# Binder mutations at the interface with a bacterial acyl-CoA-binding protein

The target is a bacterial acyl-CoA-binding protein.

Target sequence: MSDLKHAFEQAKGDVQSLPDRPDNDTLLRLYALYKQGAEGDVSGPKPGFFDFVGTAKYEAWEKVKGLSQDEAMQKYVDLVQKLRG

Starting minibinder sequence: SIPRALRILEELAKDPDPEIARITRRIIRQLRRALRKARRAGARPERPLKAEEYLLEDDSEATEEQLQSEEYVLLQMEMAIMYVRALARAKQ

Predicted starting complex, target first:
């Protein structure tokens, strides 16, 4: 547990060197878990309707609302580790 | 690709639910406008980002030039496809 923050930061770096590029749904989940781990529950104004990229990110983050920061950090680390193979 | 994404959106615009068809046509119109704007701007960012980079980072990390690129327009099309498909499922 004391090393969870370090593992989280390491996984953030590792995501840039994945051997295969994840699909968009997986990328959105990585984004969402990172935001939840780093910042907690979804906050801020919803993007405008025709900003579909921003809307997808906001909705993905919203779907993980309620996970503690530690739970989200661990899930992020686990997902990155799985994607590394 | 942009042609493939537009083809998918055009097929989604043929939805039998007139509300879905109408909103999808509006979405296509906005995306075609964005594409024309990107092509006119000729944005050539010094460091072009890939779709994964746009999706993994907050928008504040991207330059205005990157957000005006055809790569970003394609990503908007892909997210719009996901949106329209989700909307169609919700109305069943």
């Amino acid at each position: 547990m004391s090393d969870l923050k370090h593992a989280f930061e390491q996984a953030k770096g590792d995501v840039q060197s994945l051997p295969d590029r994840p699909d968009n749904d997986t990328l959105l989940r990585l984004y969402a878990l990172y935001k939840q781990g780093a910042e907690g529950d979804v906050s801020g104004p919803k993007p405008g309707f025709f900003d579909f990229v921003g809307t997808a990110k906001y909705e993905a983050w919203e779907k993980v609302k309620g996970l503690s920061q530690d739970e989200a950090m661990q899930k992020y680390v686990d997902l990155v580790q799985k994607l590394r193979g | 690709s942009i042609p493939r994404a537009l083809r998918i959106l055009e097929e989604l615009a043929k939805d039998p639910d007139p509300e879905i068809a109408r909103i999808t046509r509006r979405i296509i119109r906005q995306l075609r406008r964005a594409l024309r704007k990107a092509r006119r701007a000729g944005a050539r960012p010094e460091r072009p980002l890939k779709a994964e980079e746009y999706l993994l980072e907050d928008d504040s990390e991207a330059t205005e030039e990157q957000l005006q690129s055809e790569e970003y327009v394609l990503l908007q099309m892909e997210m719009a496809i996901m949106y329209v498909r989700a909307l169609a499922r919700a109305k069943q």

All structures and outcomes described here are computed predictions, not experimental measurements.

## Target Arg21 and the phenylalanine patch

Carrying Glu52 to Tyr and Glu57 to Leu, the binder is predicted to hold the target about as well as the starting design, which remains the current lead. Tyr52 still rests against target Arg21 and Leu27, and Leu57 keeps the backbone hydrogen bond to target Lys57. The salt bridges to target Arg21 and Lys12 disappear, as does that between binder Asp59 and target Lys57, suggesting that these charge pairs are dispensable here.

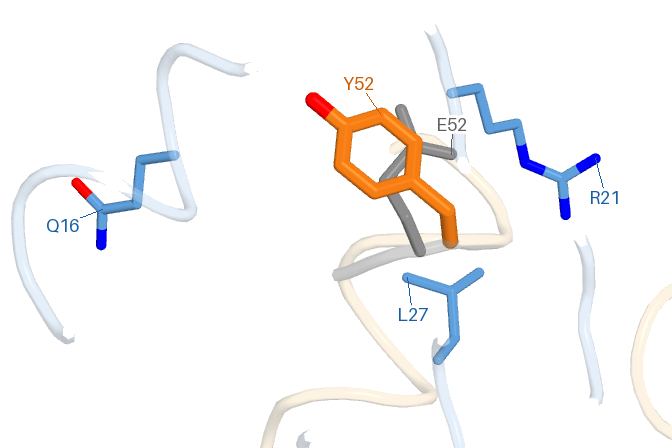
Binder Glu52 to Tyr, with the old side chain in gray, the new one in orange, and target Gln16, Arg21 and Leu27 in blue. Throughout, dashed lines are the polar contacts of just the one model drawn; some don't hold up in repeat predictions, and the text doesn't count them.

The binder with Ile27 to Leu is expected to bind about as avidly as the current lead, and the mutation is not kept. Either side chain reaches from helix 2 to target Phe49 and Phe52, so this aromatic patch appears to accept both hydrophobic shapes.

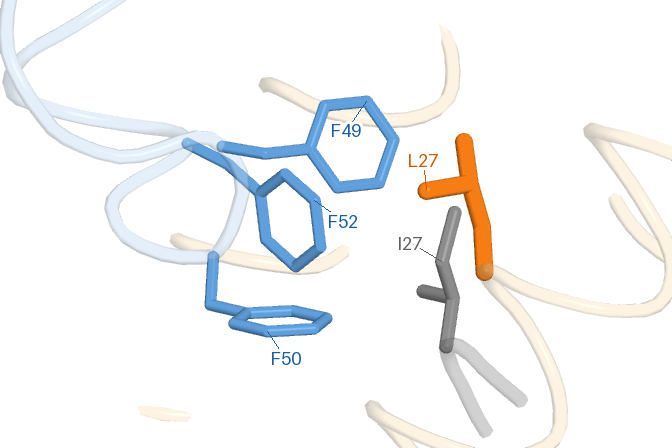
Binder Ile27 to Leu, beside target Phe49, Phe50 and Phe52.

Together, Leu55 to Met, Glu57 to Phe and Ala80 to Ile leave predicted binding essentially unchanged, and the lead stands. Met55, in helix 3, trades target Asn24 for Leu28. Phe57 replaces a salt bridge with packing against target Lys12, Val15, Gln16 and Tyr34, while Ile80 stays against target Phe52. The added packing may be offset by losses, which include the contact of binder Ile23 with target Phe49.

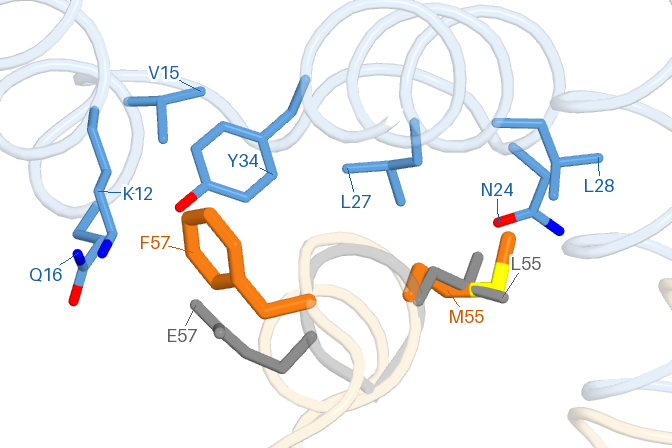
Binder Glu57 to Phe and Leu55 to Met, with target Lys12, Val15, Gln16, Asn24, Leu27, Leu28 and Tyr34.

If the binder undergoes Gln30 to Met, Met79 to Tyr and Ala80 to Trp, its complex is predicted to form far less readily, and the design is set aside. No reliable binding geometry emerges, so the new contacts are unknown. In the lead, Met79 and Ala80 of helix 5 both meet target Phe52, and large rings may not fit there, although an effect of Met30 cannot be excluded.

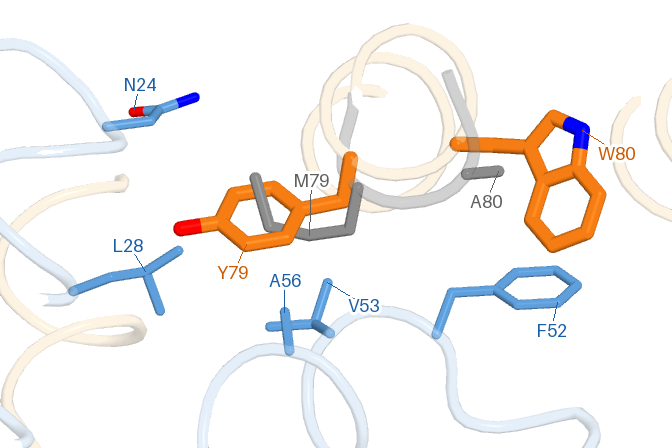
Binder Met79 to Tyr and Ala80 to Trp, with target Asn24, Leu28, Phe52, Val53 and Ala56.

With Gln30 to His and Leu75 to Ala, the modelled interaction is far stronger, and this design becomes the current lead. His30 lies against target Phe50 as glutamine did, whereas Ala75 only grazes target Val53, which leucine covered. Binder Leu55 and Met82 gain contact with target Leu28, while links to target Val15, Lys12 and Tyr31 are lost. A flat imidazole may suit the phenyl ring, or the smaller alanine may let helix 5 settle differently; the two effects are not separated.

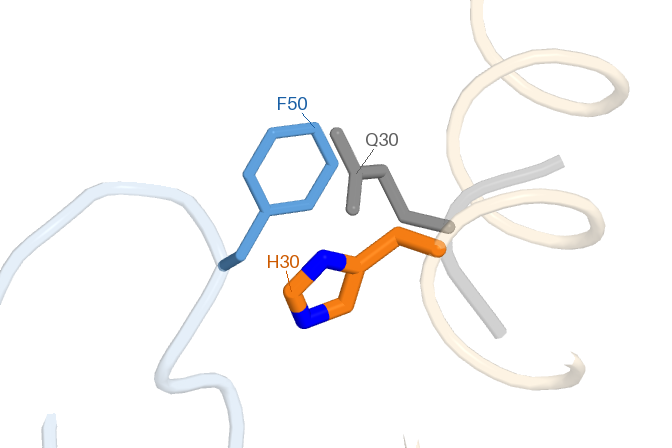
Binder Gln30 to His, beside target Phe50.

## The target's helical face and neighboring aromatics

The binder with Leu56 to Tyr, Asp58 to Lys and Met79 to Leu is expected to bind far less avidly than the current lead, which is retained. Lys58 forfeits the loop's salt bridge to target Lys35 and brings a positive charge near target Lys12. Tyr56 exchanges target Leu30 for Val15, Leu79 no longer reaches target Asn24, and the contacts with target Leu28 vanish. Charge reversal beside lysines is a plausible cause, but altered packing could also contribute.

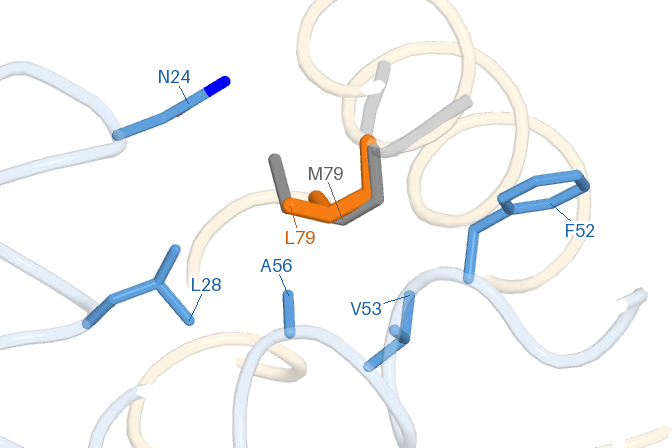
Binder Met79 to Leu, with target Asn24, Leu28, Phe52, Val53 and Ala56.

The prediction for Tyr83 to Trp is that binding stays about the same, so the lead keeps tyrosine. Both rings extend from helix 5 to target Phe49 and Phe52, and the larger one finds no new partner.

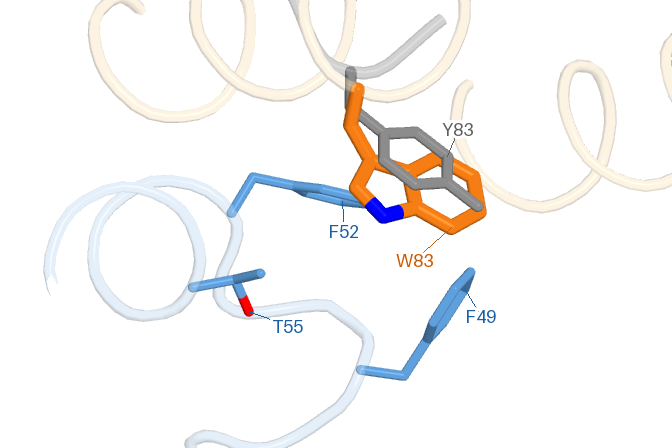
Binder Tyr83 to Trp, near target Phe49, Phe52 and Thr55.

When the binder takes Ile27 to Leu and His30 to Trp, the complex is expected to form less readily, and neither mutation is kept. Leu27 adds target Phe50 to its contacts and Trp30 remains against that same ring, so no lost contact explains the decline. Because Leu27 alone was neutral in the starting design, the bulkier Trp30 is the likelier cause.

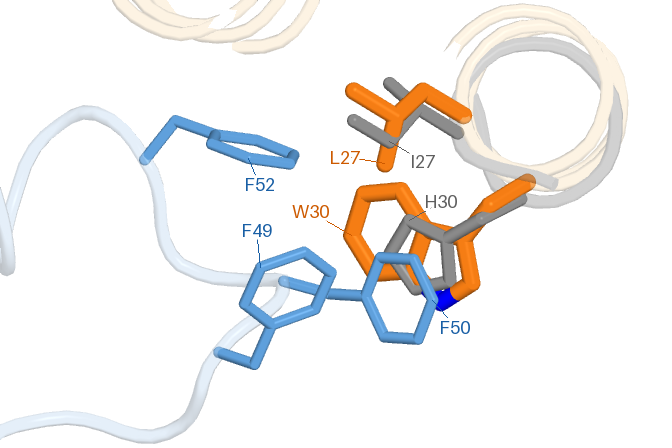
Binder Ile27 to Leu and His30 to Trp, with target Phe49, Phe50 and Phe52.

Carrying Glu52 to Trp and Asp59 to Pro, the binder roughly matches the current lead in predicted affinity and does not replace it. Trp52 touches target Arg21 and Leu27, as glutamate did. In the loop, Pro59 gives up the salt bridge to target Lys57 and leans on target Tyr31, apparently an even exchange.

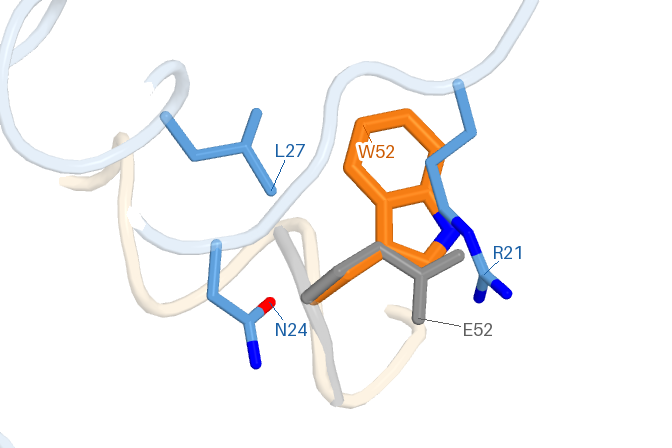
Binder Glu52 to Trp, near target Arg21, Asn24 and Leu27.

## The binder loop and the interface margins

The binder with Ala62 to Ile is predicted to bind more avidly, and it becomes the current lead. Alanine at this loop position has no persistent target contact, and isoleucine only brushes target Lys57. The gain belongs to this single mutation, yet the contacts hardly explain it. The branched side chain might restrict the loop's motion.

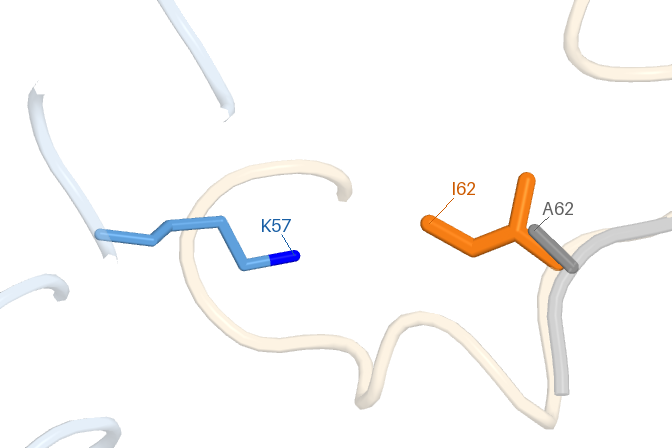
Binder Ala62 to Ile, near target Lys57.

Asp58 to Trp combined with Gln76 to Met weakens computed binding, and the pair is dropped. Trp58 lies across target Tyr31, Tyr34 and Lys35 but cannot form the aspartate's salt bridge. In helix 5, Met76 loses the glutamine's hydrogen bonds to target Asp51 and to the backbone of target Phe52 and Val53, leaving only glancing contacts. The added nonpolar surface seems not to repay these polar losses.

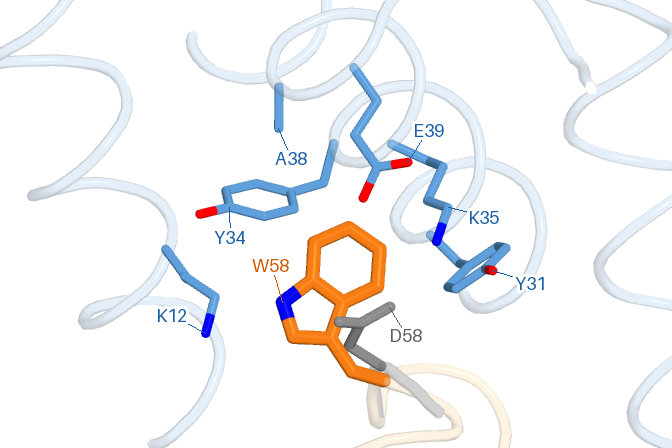
Binder Asp58 to Trp, with target Lys12, Tyr31, Tyr34, Lys35, Ala38 and Glu39.

If the binder undergoes Lys37 to Arg, its complex is predicted to form about as readily, and the lead is unchanged. This helix 2 position keeps its positive charge and makes no lasting target contact with either residue.

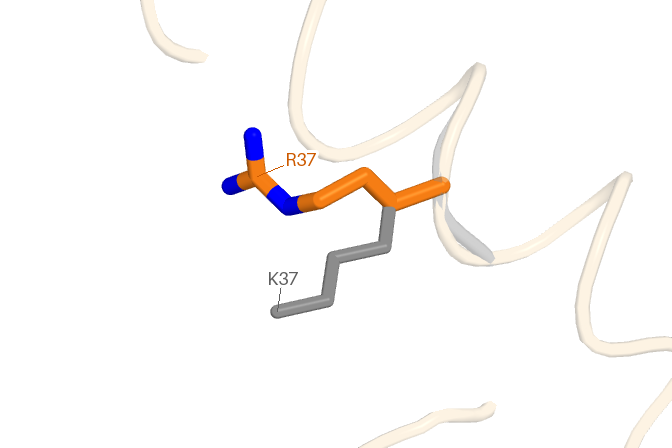
Binder Lys37 to Arg, with no target residue close enough to be drawn.

## The target segment from Phe49 to Val53

With Ile27 to Glu and Tyr54 to Met, the modelled interaction is far weaker than that of the current lead, which stays in place. Met54 preserves the backbone hydrogen bond from helix 3 to target Lys57. Glu27 still meets target Phe52, but both it and binder Ile23 lose target Phe49, and binder Gln76 loses its hydrogen bond to target Asp51. The likeliest penalty is the cost of drawing a carboxylate out of water against aromatic rings.

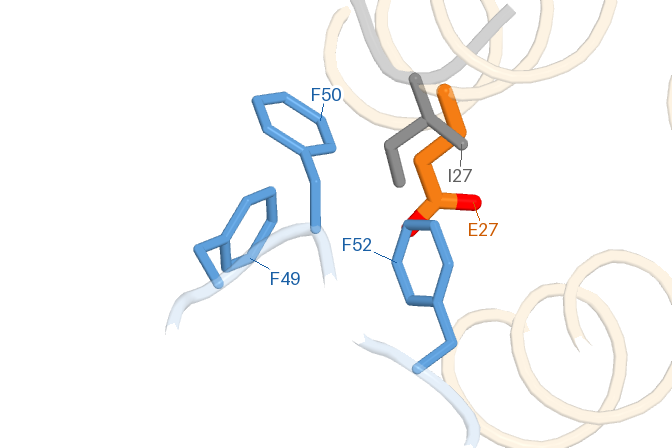
Binder Ile27 to Glu, beside target Phe49, Phe50 and Phe52.

The binder with Tyr54 to Trp and Gln76 to His is expected to bind far less avidly and is not carried forward. Trp54 keeps the backbone bond to target Lys57. His76 still bonds to the backbone of target Phe52 and Val53, but no longer to target Asp51. So modest a change in contacts does not fully explain the large decline, and either new ring may fit poorly.

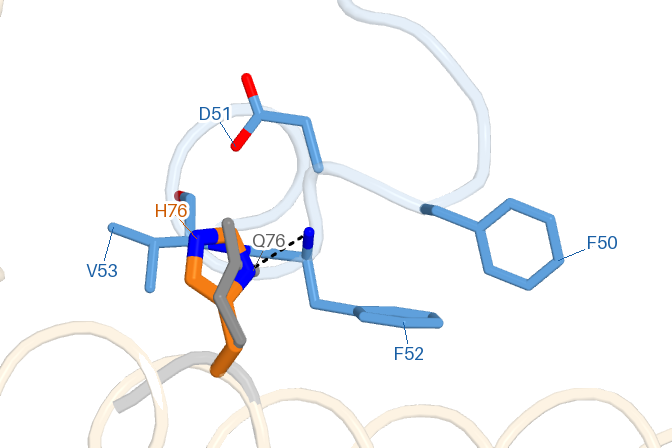
Binder Gln76 to His, with target Phe50, Asp51, Phe52 and Val53.

Ile62 to Gln together with Ala80 to Trp greatly weakens predicted binding, so the lead is kept. Gln62 skims target Lys57 much as isoleucine did. Trp80 gains contacts with target Phe49 and Phe50, but binder Ile27 loses target Phe52, and binder Met79 loses target Asn24 and Val53. The indole probably displaces its neighbors, consistent with the earlier Trp80 design, and removing the favorable Ile62 may add to the cost.

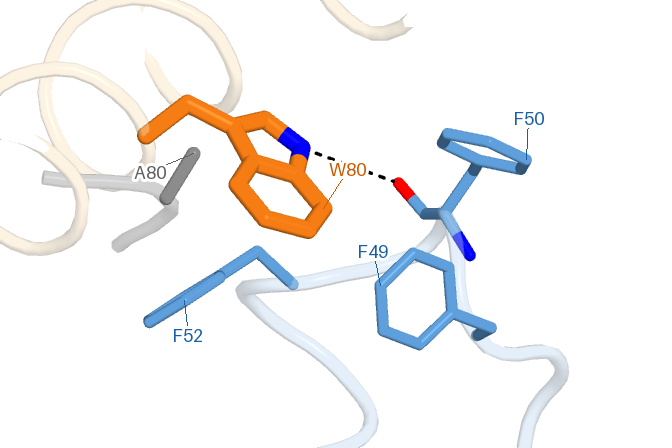
Binder Ala80 to Trp, beside target Phe49, Phe50 and Phe52.

## The charged rim

If the binder undergoes Glu57 to Leu, Ser69 to Thr and Tyr83 to Lys, its complex is predicted to form more readily, and this design becomes the current lead. Lys83 leaves target Phe49 and Phe52 for a salt bridge with target Glu59. Leu57 retains the backbone bond to target Lys57, and loop residue 69 stays clear of the target. Elsewhere, binder Glu61 pairs with target Lys12, binder Leu31 meets target Phe52, and binder Gln76 shifts a hydrogen bond from target Asp51 to the backbone of target Phe50. The new charge pairs may account for the gain, but no mutation is tested alone.

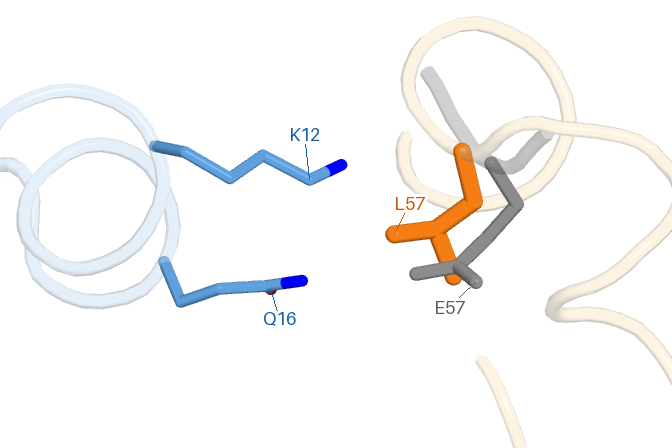
Binder Glu57 to Leu, near target Lys12 and Gln16.

Carrying Ile23 to Ala and Glu52 to Leu, the binder forms a weaker predicted interaction than the current lead, and both mutations are discarded. Ala23, in helix 2, falls short of target Phe49. Leu52 makes only light contact with target Arg21 and Asn24, while binder Glu53 takes over the salt bridge to that arginine. Binder Tyr54 loses its bond to target Lys57, and binder Leu55 leaves target Asn24 and Leu27, suggesting that helix 3 shifts.

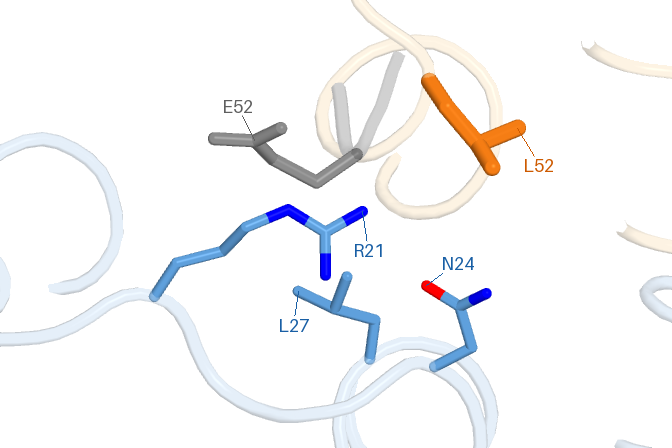
Binder Glu52 to Leu, with target Arg21, Asn24 and Leu27.

The binder with Ser1 to Gln and Glu52 to Trp is expected to bind about as avidly as the current lead, which is retained. The N-terminal residue has no steady target partner in either form. Trp52 loses the salt bridge but stays against target Arg21 and Leu27, again suggesting that packing here can stand in for charge.

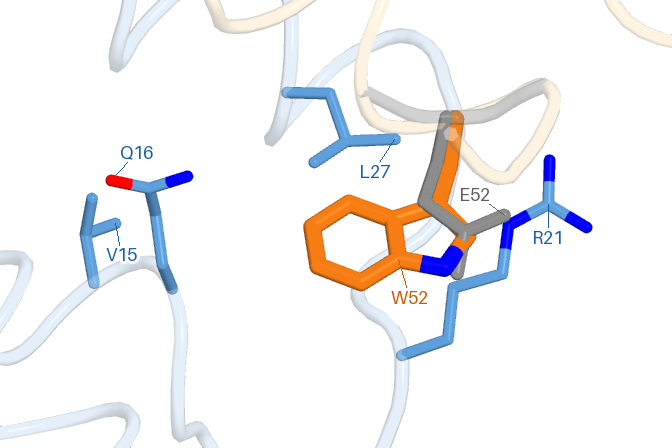
Binder Glu52 to Trp, with target Val15, Gln16, Arg21 and Leu27.

## The interface as a whole

The best design of the series carries Gln30 to His, Glu57 to Leu, Ala62 to Ile, Ser69 to Thr, Leu75 to Ala and Tyr83 to Lys, and is predicted to bind far better than the starting design.

Final sequence: SIPRALRILEELAKDPDPEIARITRRIIRHLRRALRKARRAGARPERPLKAEEYLLLDDSEITEEQLQTEEYVLAQMEMAIMKVRALARAKQ

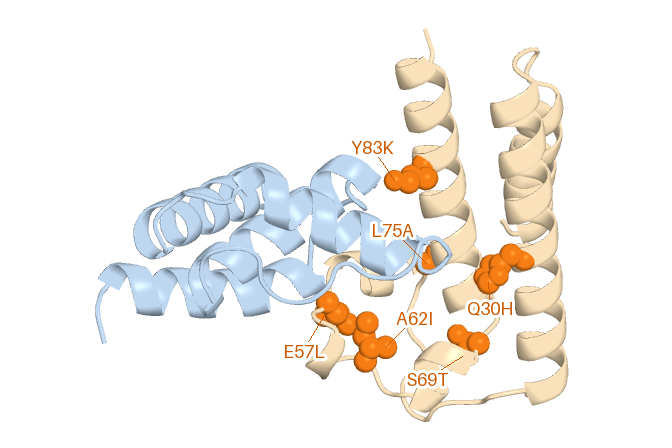
The final complex, with the target in pale blue, the binder in pale orange and the side chains that differ from the start as orange spheres.

The predictions favor a binder that covers target Phe49, Phe50 and Phe52 with medium-sized side chains: Ile23, isoleucine or leucine at 27, Leu31, and His30, whose benefit is seen only together with Ala75. On helix 5, they favor Gln76 for hydrogen bonds to the target backbone, Met79 spanning target Asn24, Phe52, Val53 and Ala56, and alanine at 80, where isoleucine also appears tolerated.

Along the target's helices, binder Leu55 and Leu56 supply nonpolar contact, and the backbone at binder positions 54 and 57 holds target Lys57. Ile62 is the only mutation predicted to help on its own. At the rim, the best design pairs binder Asp58, Glu61 and Lys83 with target Lys35, Lys12 and Glu59, respectively. The acids at binder positions 52, 57 and 59 appear replaceable, with 52 accepting aromatic rings that stay against target Arg21 and Leu27.

The predictions disfavor designs with an acid at binder position 27, tryptophan at 30 or 80, alanine at 23 combined with leucine at 52, or replacements of Tyr54, Asp58, Gln76 or Met79. These cautions all rest on combined mutations, so the share of each position remains an inference.